# Designing a minibinder against CheD

A lone tryptophan sits in a loop of CheD, a chemoreceptor glutamine deamidase from Ohtaekwangia, at a binding site built mostly from loops. The binder modelled against this site had 63 residues, arranged as an N-terminal loop and two helices.

Target sequence: MRIKMLNINEMDVSAEPVVYICYGLGSCIGLFLADRTKGLSGGVHIPLPHLSGPSEWKDAISLIDELLQAFQAGGSDLNTLRAKVTGGAQVYGNQVGIGTQNAAVVLKQLCDRKVYIAATDLGGTVSRTARYNSHSGELGFHS

Starting binder: QSLSADSKETREFLISLLEEQIEQLEEVEKEAEKEDDEELKRAARNAIRILRILIDILRRMRQ

All structures and changes in binding were computational predictions, and none was checked by measurement. Each mutant was made from the best design so far, called the parent, and compared with it. Substitutions always refer to the binder.

## The first helix and the N-terminal loop

V28S made a much poorer predicted binder. In helix 1, the valine had rested against target Y23, whereas the mutant could not be placed on the target with confidence. Serine is smaller and polar, so it probably made a poor cover for the aromatic ring.

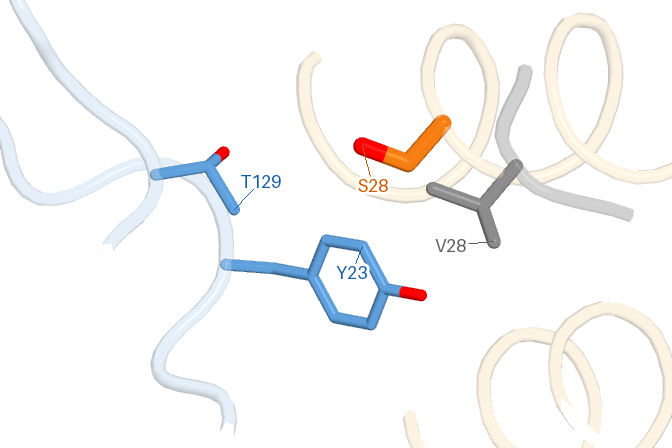
V28S near target Y23 and T129, with the old side chain in gray, the new one in orange and target residues in blue. Dashes in these pictures mark polar contacts in a single prediction; some don't hold up in repeat predictions, and the text doesn't count them.

Q1N+A5K was also a far poorer predicted binder, with no reliable bound structure. In the N-terminal loop, Q1 had only grazed target Q101, while A5 had lain against target L51 and S55 and formed a backbone hydrogen bond with target S52. A long, charged lysine may have disturbed that close fit, but the two substitutions were not tested separately.

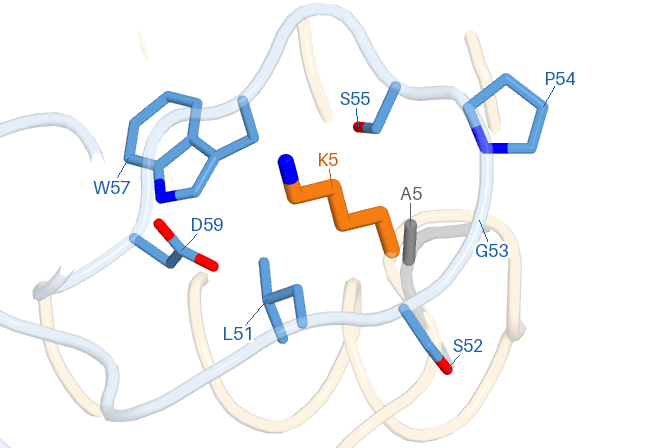
A5K beside the target loop that includes L51, S52 and S55.

S4Q+Q24H gave a much better predicted binder and became the parent. In the loop, S4 had barely reached target L51 and S52, and the longer glutamine formed a hydrogen bond to S52. In helix 1, histidine packed on target G24 as glutamine had, while binder Q21 lost its hydrogen bond to the G24 backbone. The new loop bond may have helped, although neither substitution could be credited alone.

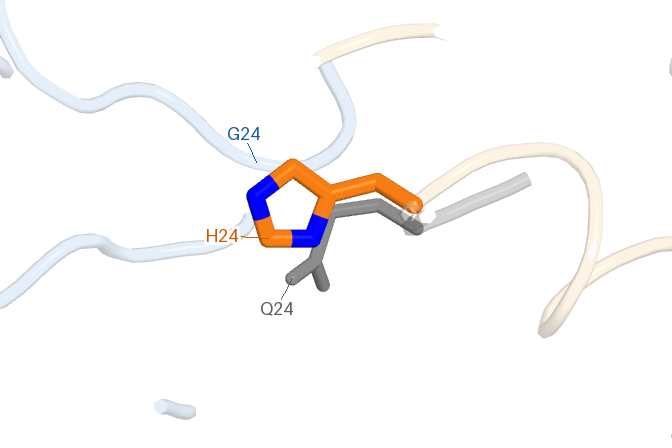
Q24H beside target G24.

## Contacts along both helices

With F13N, the design became a far poorer predicted binder. The phenylalanine in helix 1 had packed against target L48 and I98, and the mutant had no dependable binding mode. A short polar amide presumably could not replace the ring between these greasy side chains.

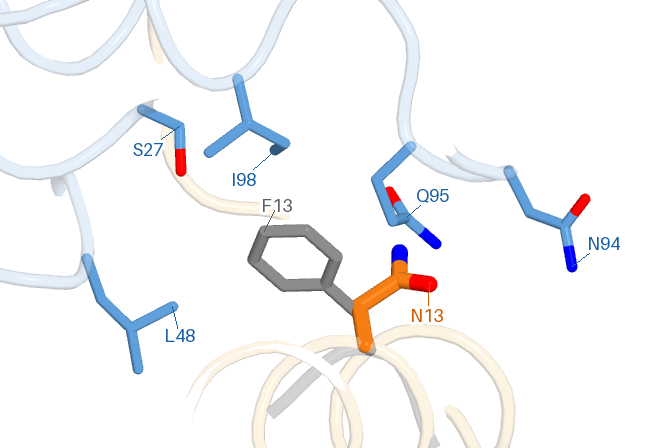
F13N laid onto the parent's pose, near target S27, L48 and I98.

L51S likewise produced a much poorer predicted binder, whose position on the target was uncertain. This helix 2 leucine had packed on target N7. Although asparagine is polar, it can still offer a packing surface, and serine was probably too short to reach it or to support the binder's own helices.

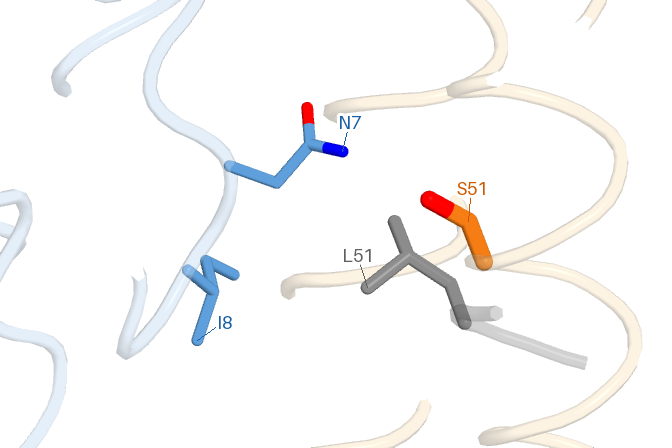
Binder L51S near target N7 and I8.

F13Y+L40T was a better predicted binder and was carried forward. Tyrosine kept the packing on target L48 and I98 and added hydrogen bonds to target S27 and the backbone of target P47. In helix 2, T40 only brushed target Y23, where leucine had packed, and binder L25 lost contact with target M5. The added hydroxyl was the likelier source of the gain, though this was not isolated.

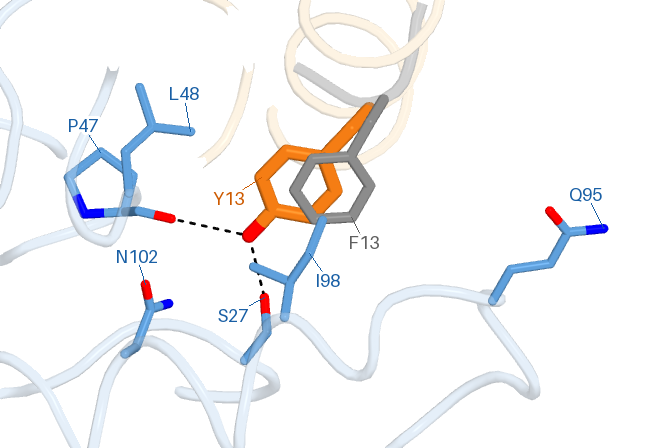
F13Y among target S27, P47, L48 and I98.

Y13W+I50L yielded a far poorer predicted binder. Tryptophan still packed on target L48 and I98 but made neither of tyrosine's hydrogen bonds. Position 50 in helix 2 stayed marginal, with isoleucine grazing target N7 and E10, and leucine only N7. The result was consistent with a preference for a ring tipped by a hydroxyl, though I50L may have contributed.

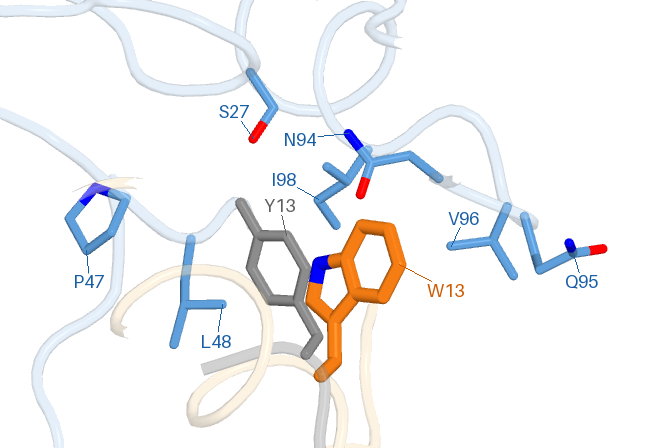
Y13W among target S27, P47, L48 and I98.

A47S, despite adding just one oxygen, was a much poorer predicted binder. The alanine in helix 2 had packed on target M5 while its backbone hydrogen-bonded to target N7. No trustworthy complex emerged for the mutant. Serine is more polar and less inclined to form helices, and either property could have unsettled this close approach.

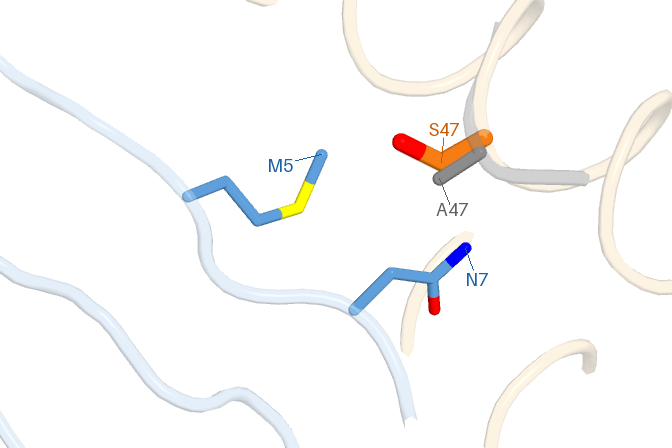
A47S laid onto the parent's pose, beside target M5 and N7.

L14D+L25A also gave a far poorer predicted binder, again without a convincing bound structure. In helix 1, L14 had packed on target L48 and W57, and L25 on target Y23. Aspartate put a charge at one hydrophobic contact and alanine shortened the other, so either could have caused the loss.

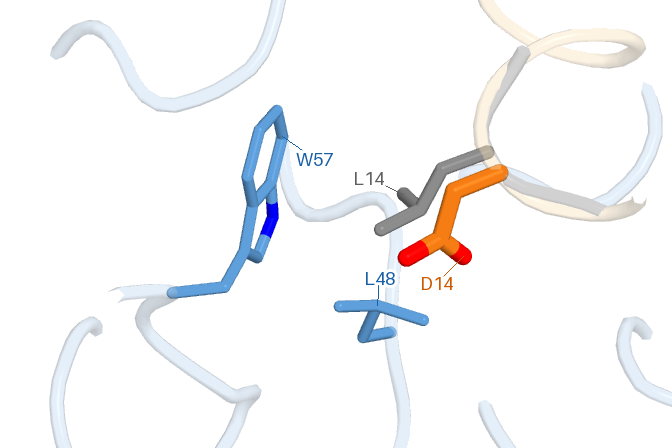
L14D laid onto the parent's pose, near target L48 and W57.

## The edges of the interface

I57R made a better predicted binder and became the new parent. The helix 2 isoleucine had no steady contact with the target, while arginine just reached target E56. The contact was light, but a positive charge near a glutamate plausibly added some electrostatic attraction.

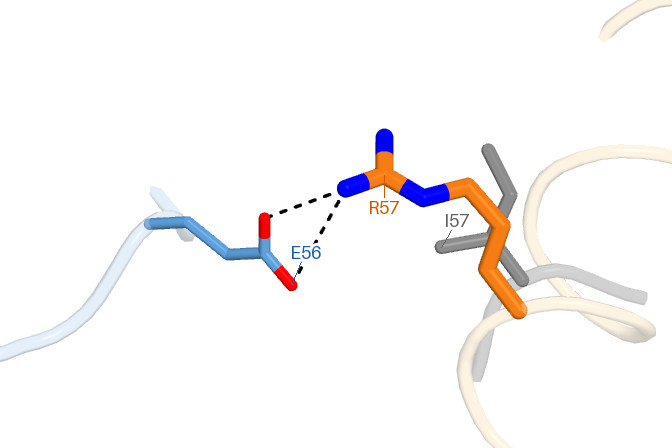
Binder I57R near target E56.

E20I left predicted binding about the same, and the parent was kept. Neither glutamate nor isoleucine at this helix 1 position made lasting contact with the target. A hydrophobic side chain apparently brought no benefit without a surface to cover.

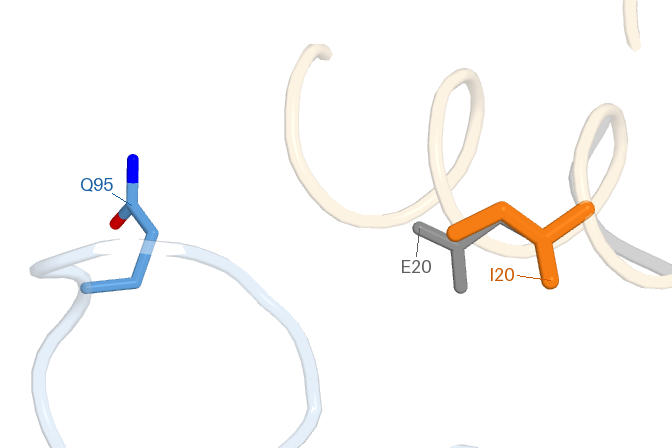
E20I near target Q95.

## Around target N7, I8 and Y23

Q21E+A47K was a much poorer predicted binder. Q21, in helix 1, had packed on target I8 and hydrogen-bonded to the backbone of target Y23, whereas glutamate packed on and bonded to target N7. Lysine replaced alanine's backbone bond to N7 with packing and hydrogen bonds at target M5 and N7, plus a salt bridge to target E10. Meanwhile, binder L25 lost target Y23 and binder L51 lost target N7. The new polar contacts apparently did not make up for the disrupted fit.

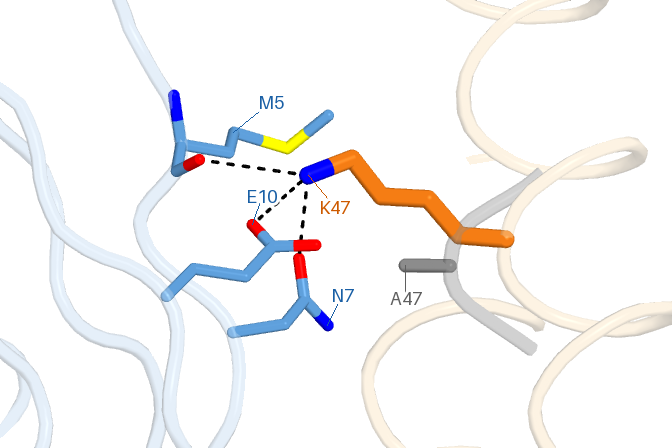
A47K beside target M5, N7 and E10.

L17I was neither a better nor a poorer predicted binder to any clear degree, and it was not kept. The helix 1 leucine had touched target I8, C28 and P47, while isoleucine retained only P47. The contacts did not explain why this cost so little.

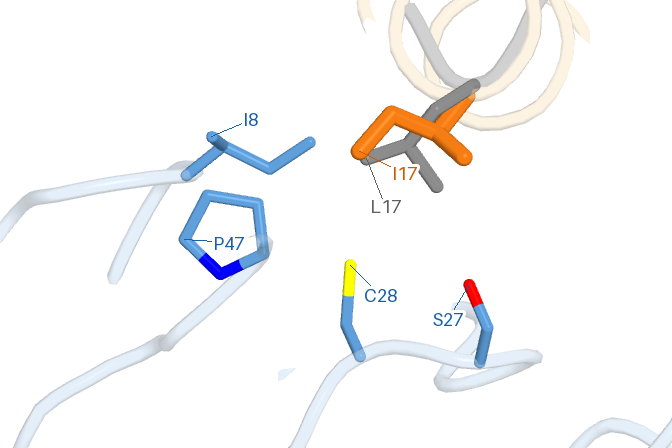
L17I among target I8, S27, C28 and P47.

Q21E on its own produced a far poorer predicted binder. Glutamate still packed on target I8, but the hydrogen bond to the Y23 backbone disappeared, as did the contacts of binder A47 and L51 with target N7. Glutamine's amide can donate a hydrogen bond to a backbone carbonyl and a carboxylate cannot, which may explain part of the loss. This substitution alone could therefore have accounted for the earlier Q21E+A47K result.

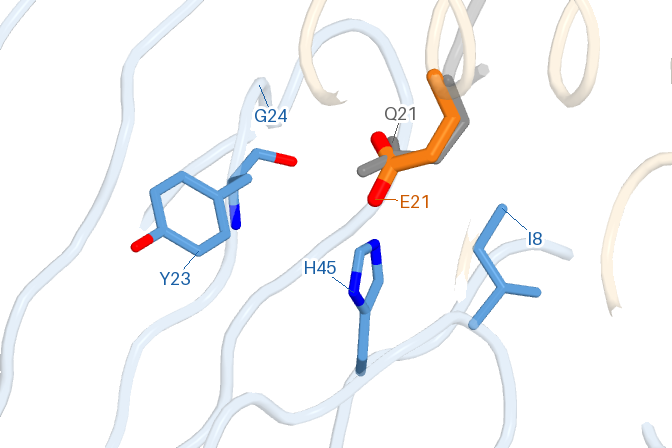
Q21E among target I8, Y23, G24 and H45.

Q21R+E39P gave a much poorer predicted binder too. Arginine kept the packing on target I8 and bonded to the backbones of both target Y23 and G24, although binder L18 lost contact with I8. E39 had grazed target I3, and proline made no steady contact. Proline may have distorted helix 2, or arginine's size and charge may have been unsuitable, and the pair could not distinguish these explanations.

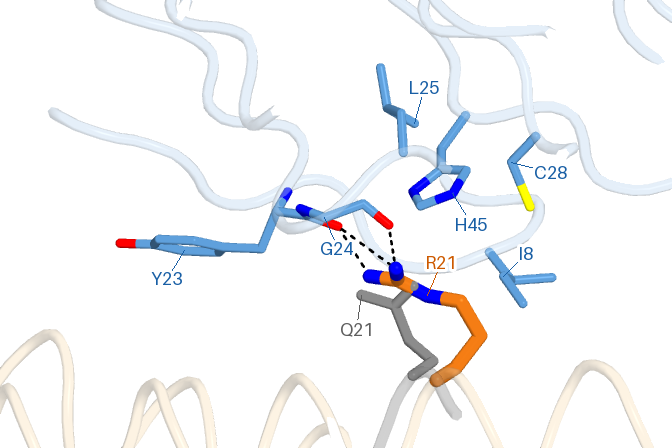
Q21R among target I8, Y23, G24 and H45.

## The target loop from H50 to W57

S2T was about as good a predicted binder as the parent, which stayed in place. Serine and threonine both packed on target H50, so the extra methyl group in the N-terminal loop seemed to matter little.

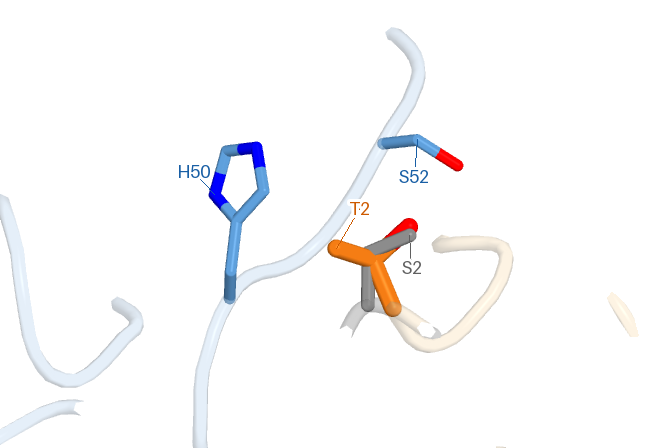
S2T beside target H50 and S52.

L54R made a better predicted binder and was adopted. In helix 2, arginine packed on target W57 as leucine had. Three packing contacts were lost: binder A5 with target S55, binder L18 with target I8, and binder L58 with target W57. However, binder R57 now formed a salt bridge with target E56, and L18 lay against W57. Arginine can pair favorably with an aromatic ring, and its charge may also have suited the neighboring glutamate.

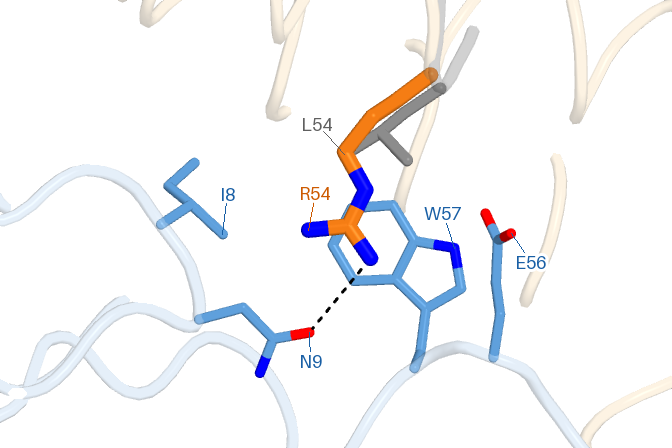
L54R near target I8, N9, E56 and W57.

## What CheD wants from a binder

The best design overall carried S4Q+F13Y+Q24H+L40T+L54R+I57R. It was a far better predicted binder than the starting design, and its interface was modelled with confidence.

Final binder: QSLQADSKETREYLISLLEEQIEHLEEVEKEAEKEDDEETKRAARNAIRILRIRIDRLRRMRQ

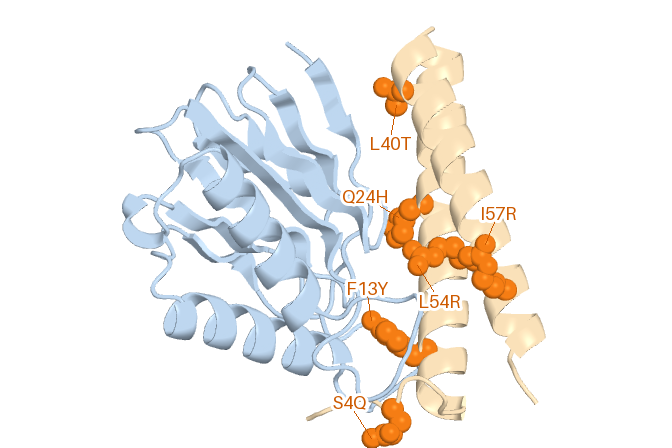
The whole final complex, with the target in pale blue, the binder in pale orange and the side chains that differ from the start as orange spheres.

Along helix 1, the predictions favored hydrophobic cover combined with well-placed hydrogen bonds. Tyrosine at position 13 supplied both, packing on target L48 and I98 while bonding to target S27 and P47. Glutamine suited position 21, against target I8 and the Y23 backbone, and valine suited position 28, against the Y23 ring. The leucines at 14 and 25 appeared worth keeping, though they were only changed together, and position 17 accepted leucine or isoleucine.

In helix 2, the predictions favored alanine at 47 and leucine at 51 beside target N7, with arginines at 54 and 57 facing target W57 and E56. The N-terminal loop held target H50 and S52 through backbone hydrogen bonds from binder L3 and A5. Q4 and H24 were favored as a pair.

The predictions argued against small polar side chains at binder positions 13, 28, 47 and 51, and against glutamate at 21. Lysine at 5 or 47, tryptophan at 13, aspartate at 14, arginine at 21 and proline at 39 called for caution, as each appeared only in a poorer double mutant. Extra contacts were not enough on their own, and the favored designs preserved the fit around target N7, Y23 and L48.